The target was a bacterial PIN domain-containing protein with this sequence: MNGIADTGFLVAFAARRDRFFPWAHALAERVEEPLLTCEPVLAEAAFHLRNSALVLRMLETGLVRVAFAIESHQSRLTALAKRYADQAPDLADLCLIRLSELHPKLPVITVDGDFRVYRRNGREAIPVIMPPGR

The starting binder was a nanobody, numbered sequentially along the chain: EVQLVESGGGLVQAGGSLRLSCAASGSISGILLMGWYRQAPGKQRVVVASISSNGKTAYSNSVKGRFTISRDNAKNTVYLQMNSLKPEDTAVYYCWLQRLTGAQYWGQGTQVTVSS

Here is the predicted structure of the unmutated complex.
């Protein structure tokens, strides 16, 4: 299967002490590379891992590919930010919602249960893959 | 649609061993992952071991080398062999199953208590 990678998955995959590391590593054996993502996700992952070189290696090895240009989707991202203002989504969340609209058969792979509140294309549920228990 | 039943928990002295079992029943097609997570009172849950549908295993750093996950496909059962147990391993252990669709299931949990 293929998918869209959120920050939490990349961190769990790369950080051996992450509480979801065994889930992320076992899942990575079952996904088709590259996973699609966006630059805000990569920036967040580099911050949490304290390791920009590691995130750049994820691009180099083909674990992930940047499949999103914010400037090409600016009006839709602005509309999403307005619609979900009460959830205070970060820019990565908005980009991932839009990526899900562009790739409707791909799940978003995330550790963040709050991502379930978002909808795409109006009221459509976003398919997600999450660690056990949430 | 899927029921998971854990067994094999109990009280054990530090350095001892336990084997947890998880029997899966119901509609068990399309499995992506199975595994074990644990949660101690007041702590966040931690995934301790995972096994993919093609048999690949992964372990948390805290249990690697001490715990072994395995599967019996004929019985639809997943096992966790826990050796060299430490008081820090004290928790409720939950079996979980994740489908290719993203759907997840977990059991009621089994208590493991490791005394010093």
């Amino acid at each position: 299967m293929n998918g869209i990678a959120d920050t939490g998955f990349l961190v769990a995959f790369a950080a051996r002490r992450d509480r979801f590391f065994p889930w992320a590593h076992a899942l990575a054996e079952r996904v088709e590379e590259p996973l699609l993502t966006c630059e805000p996700v990569l920036a967040e992952a580099a911050f949490h891992l304290r390791n920009s070189a590691l995130v750049l290696r994820m691009l180099e090895t083909g674990l992930v590919r940047v499949a999103f240009a914010i400037e090409s989707h600016q009006s839709r991202l602005t509309a999403l930010a307005k619609r979900y203002a009460d959830q205070a989504p970060d820019l990565a969340d908005l980009c991932l919602i839009r990526l899900s609209e562009l790739h409707p058969k791909l799940p978003v792979i995330t550790v963040d249960g709050d991502f379930r509140v978002y909808r795409r294309n109006g009221r459509e549920a976003i398919p997600v893959i999450m660690p056990p228990g949430r | 649609e899927v029921q998971l039943v854990e067994s094999g928990g109990g009280l054990v002295q530090a350095g001892g061993s336990l084997r947890l079992s998880c029997a899966a029943s119901g509609s068990i097609s399309g499995i992506l992952l199975m595994g074990w997570y644990r949660q101690a009172p007041g702590k966040q849950r931690v995934v301790v071991a995972s096994i993919s549908s093609n048999g690949k295993t992964a372990y948390s750093n805290s249990v690697k080398g001490r715990f072994t996950i395995s599967r019996d496909n004929a019985k639809n059962t997943v096992y966790l062999q826990m050796n060299s147990l430490k008081p820090e391993d004290t928790a409720v252990y939950y079996c979980w199953l994740q489908r290719l669709t993203g759907a997840q299931y977990w059991g009621q949990g089994t208590q493991v208590t490791v005394s010093s």

All structures here were predicted, and every judgment of binding came from computed interface scores, not from experiments.

The first mutant carried Q104E in the nanobody's CDR3, where the glutamine had hydrogen-bonded to the backbone of target P131 and G133. It was far inferior to the starting design by the score. The complex could not be modelled reliably, possibly because glutamate, unlike an amide, cannot donate hydrogen bonds to backbone carbonyls.

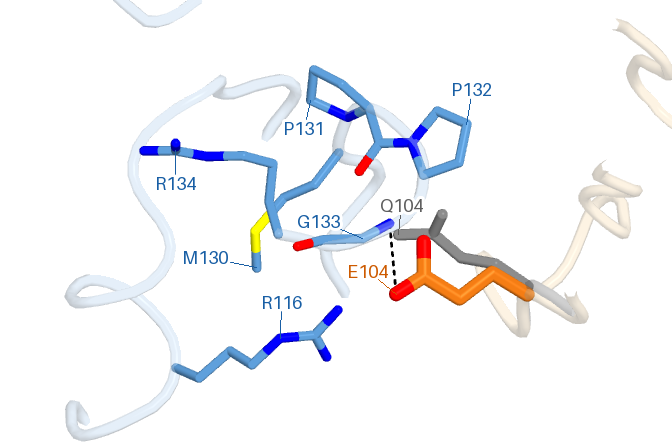
Q104E is shown with the old side chain in gray, the new one in orange, and target R116 and M130 to R134 in blue. Throughout, dashed lines are the polar contacts of just the one model drawn; the discussion ignores those that don't recur across predictions.

L33F/Q104F replaced the same glutamine along with a CDR1 leucine that lay against target A26 and L27. The pair was predicted to be severely damaging. No dependable binding mode emerged, and either crowding of the target helix or loss of the amide could have been responsible.

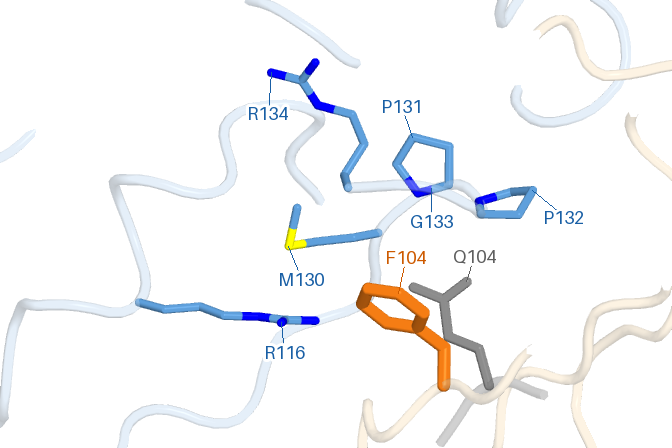
Q104F is shown beside target R116 and M130 to R134.

In CDR2, S52T/S53K changed two serines that met target R30, the first by packing and the second through a hydrogen bond. This mutant was superior by the score and became the best design so far. T52 reached target A26 as well as R30, K53 only grazed R30, and binder I31 and L32 gained backbone hydrogen bonds to that arginine. Threonine's extra methyl group may have improved the fit against the helix, although neither swap was tested alone.

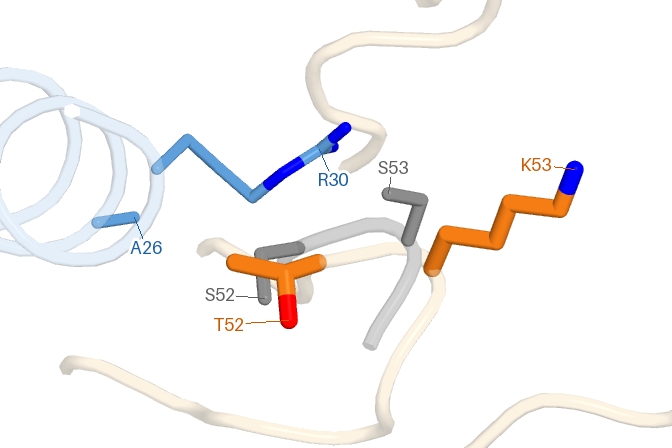
S52T/S53K is shown with target A26 and R30.

On that background, Q104N shortened the side chain that hydrogen-bonded to the backbone of target P131. The swap was predicted to be advantageous and was carried forward. Asparagine bonded to the backbone of both M130 and P131, suggesting that a neutral amide suited this target loop.

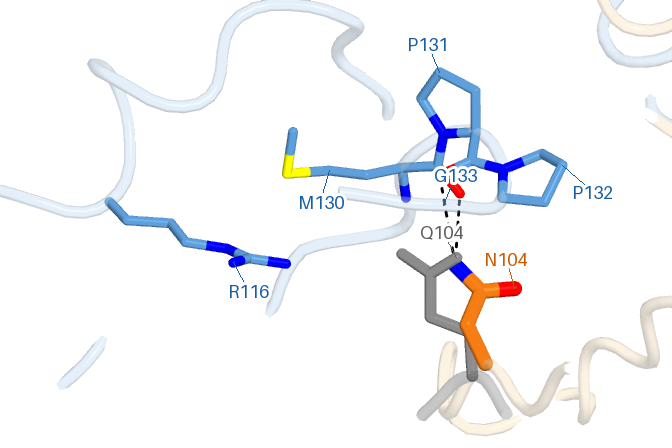
Q104N appears beside target R116 and M130 to G133.

L32E/T52D put acids in place of L32, which packed against target R30 and made a backbone hydrogen bond to it, and T52, which touched target A26 and R30. By the score, the result was greatly inferior to the best design so far. Its placement on the target was uncertain. Despite the nearby arginine, partly burying two charges may have been too costly.

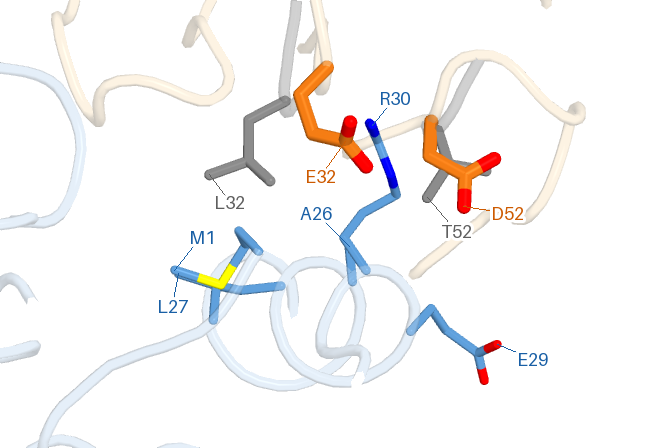
L32E/T52D is overlaid on the earlier design's pose near target M1, A26, L27, E29 and R30.

S50I/T52F enlarged two CDR2 residues: S50, hydrogen-bonded to the backbone of target P22, and T52, in contact with target A26 and R30. Heavy damage was predicted. No convincing complex was obtained, perhaps because the added bulk did not fit against the helix.

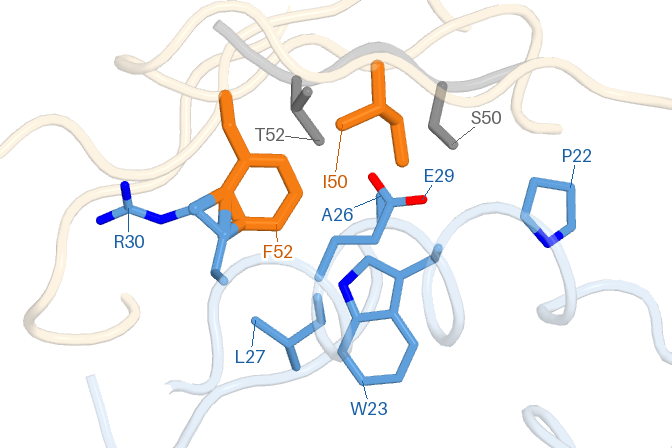
S50I/T52F is drawn with target P22, W23, A26, L27, E29 and R30.

The single swap L32F introduced an aromatic ring where leucine had rested against target R30. It proved far inferior by the score. The prediction gave no trustworthy contacts, but the outcome suggested that shape mattered here and hydrophobicity alone was insufficient.

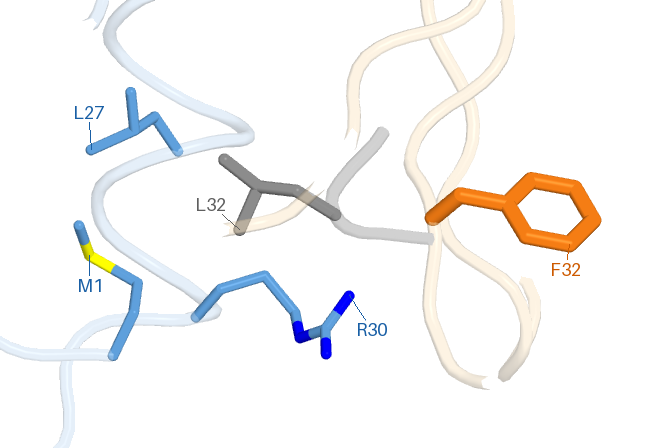
L32F is overlaid on the earlier design's pose beside target M1, L27 and R30.

K56G/Y59R altered two peripheral CDR2 residues, with K56 just reaching target E29 and Y59 brushing target F21 and P22. The combination was predicted to be highly damaging, and the nanobody could not be placed reliably. Such light contacts did not explain the loss, so the swaps may have disturbed the loop's own conformation.

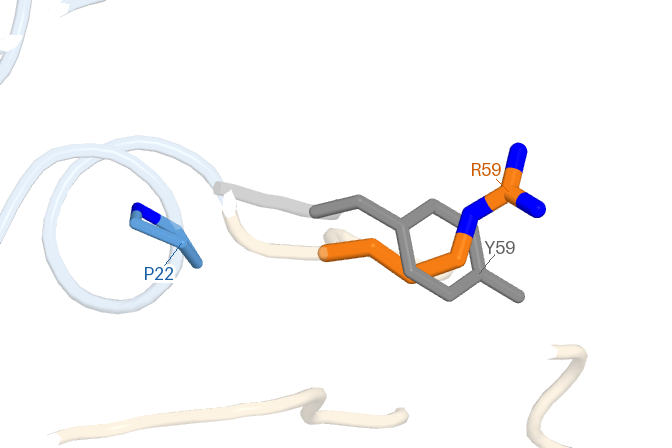
Y59R is shown near target P22.

In CDR3, L100K placed a charge where leucine had packed against target M1. This mutant was much inferior by the score. K100 made only a glancing contact with target I129, while binder Y37 lost target G133 and binder R45 drew away from target F20. Removing a hydrophobic contact may have shifted the wider interface.

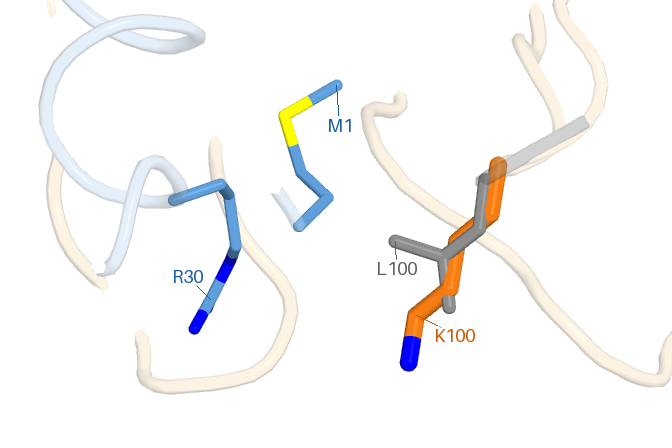
L100K is drawn with target M1 and R30.

G102M added a side chain at a CDR3 glycine that lightly touched target V128 and I129. It was predicted to be very damaging and left the binding mode unresolved. The loop may have needed glycine's small size or backbone freedom.

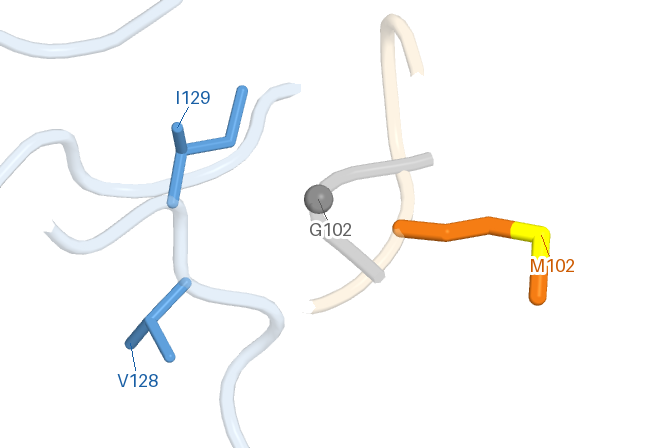
G102M is overlaid on the earlier design's pose next to target V128 and I129.

L100Y/G102R enlarged both the leucine against target M1 and the glycine near target V128 and I129. The score placed it far below the best design so far. No reliable complex emerged, in keeping with a CDR3 tip that resisted change, though the two effects could not be separated.

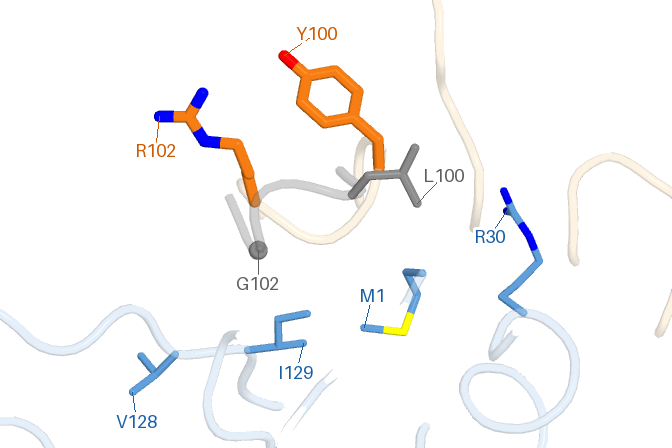
L100Y/G102R is overlaid on the earlier design's pose with target M1, R30, V128 and I129.

S50I, now alone, removed the hydroxyl that bonded to the backbone of target P22. The mutant was superior by the score, and the swap joined S52T/S53K/Q104N in the best design so far. I50 packed against target W23 and A26. Elsewhere, binder N61 gained a hydrogen bond to the backbone of target R16, and binder N104 and W106 met target P132. Binder Y37 lost target G133, and binder Q44 and R45 lost contacts with target R19. Covering a nonpolar patch apparently outweighed these losses, and the result implicated T52F, alone or in combination, in the earlier outcome of S50I/T52F.

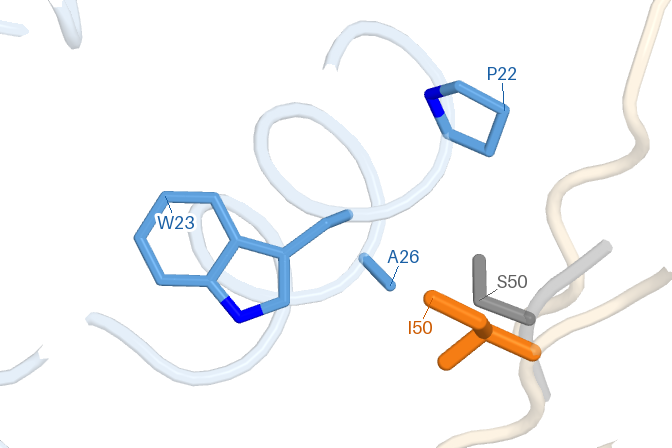
S50I is shown with target P22, W23 and A26.

L32I/A58R changed the leucine that now touched target M1, R30 and I129, together with a framework alanine against target P22. It was predicted to be strongly damaging. R58 formed a salt bridge with target E29 and touched P22, H25 and A26, but I32 kept only its packing against R30, and binder positions 31 and 32 lost their backbone hydrogen bonds to that arginine. The loosened CDR1 may have cost more than the salt bridge supplied, although neither swap was isolated.

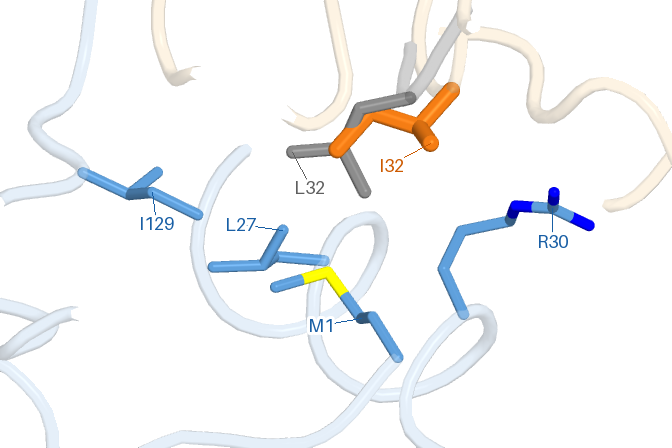
L32I appears with target M1, L27, R30 and I129.

N104Q restored glutamine where asparagine now lay against target P132. The reversal was predicted to be tolerated, with essentially no change, and N104 was retained. Glutamine kept the proline contact and added a hydrogen bond to the backbone of target M130. With I50 present, either amide seemed adequate.

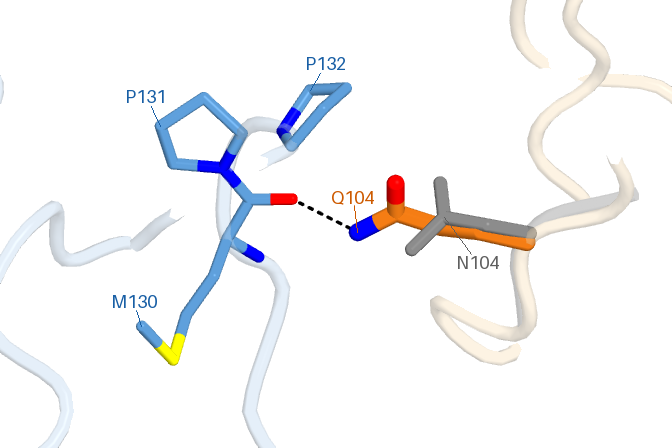
N104Q is shown beside target M130, P131 and P132.

T101N exchanged a CDR3 threonine that scarcely reached target V128. The mutant was equivalent by the score and was not adopted. Asparagine made the same marginal contact, which probably explained the lack of effect.

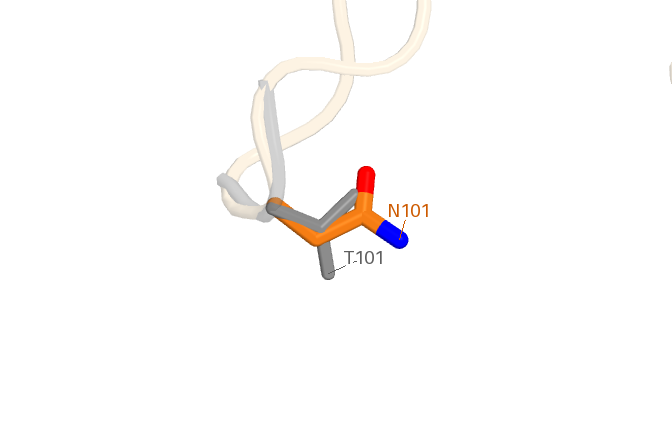
T101N is shown with no target residue close enough to be drawn.

L32Q/I50G replaced two hydrophobic residues, L32 against target M1, R30 and I129, and I50 against target W23 and A26. A large predicted loss followed. No credible binding mode remained, plausibly because nonpolar packing had been removed at two sites at once.

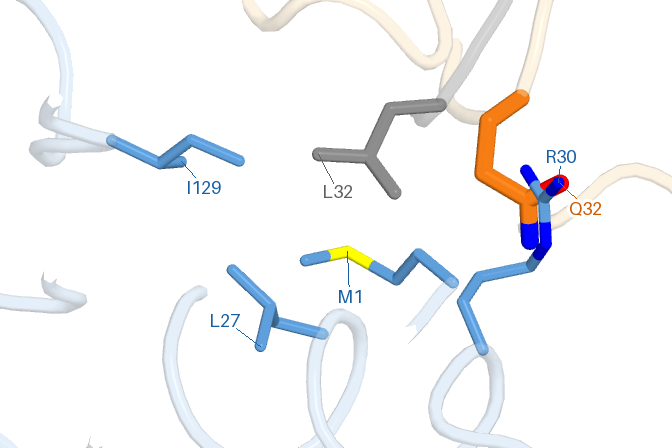
L32Q is overlaid on the earlier design's pose near target M1, L27, R30 and I129.

The best design overall, S50I/S52T/S53K/Q104N, was far superior to the start by the score and had a confidently predicted interface. Its sequence was: EVQLVESGGGLVQAGGSLRLSCAASGSISGILLMGWYRQAPGKQRVVVAIITKNGKTAYSNSVKGRFTISRDNAKNTVYLQMNSLKPEDTAVYYCWLQRLTGANYWGQGTQVTVSS

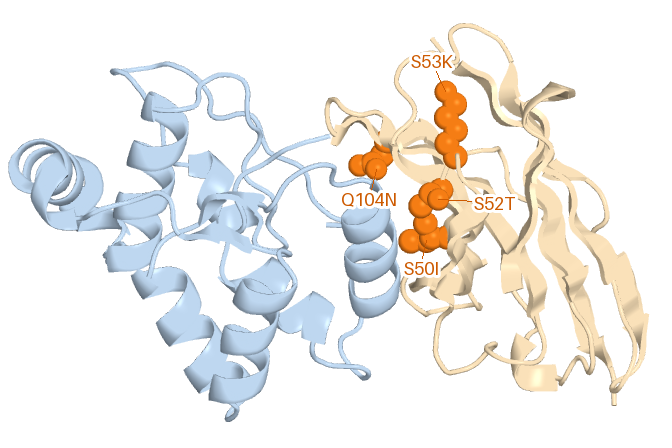
The whole final complex is shown with the target in pale blue, the binder in pale orange and the side chains of S50I/S52T/S53K/Q104N as orange spheres.

The predictions favored a binder that covered the target's helical face from P22 to R30 with modestly sized, mostly nonpolar side chains. On the binder, these were L32 against target M1, R30 and I129, L33 against A26 and L27, I50 against W23 and A26, and V47 and A58 against P22. Binder T52, introduced together with K53, lay against target R30, which also hydrogen-bonded to the CDR1 backbone. Along the target's C-terminal loop, the favored design surrounded P132 with binder Y37, W96 and W106 and a neutral amide at position 104, while binder Q98 hydrogen-bonded to target W23 and the M130 backbone.

The predictions argued against phenylalanine at binder position 32, lysine at 100, methionine in place of G102 and an acid at 104. Evidence from paired swaps also counselled against other replacements of L32, bulky or acidic residues at 52, and changing K56 and Y59 together, even though those two residues made little contact with the target.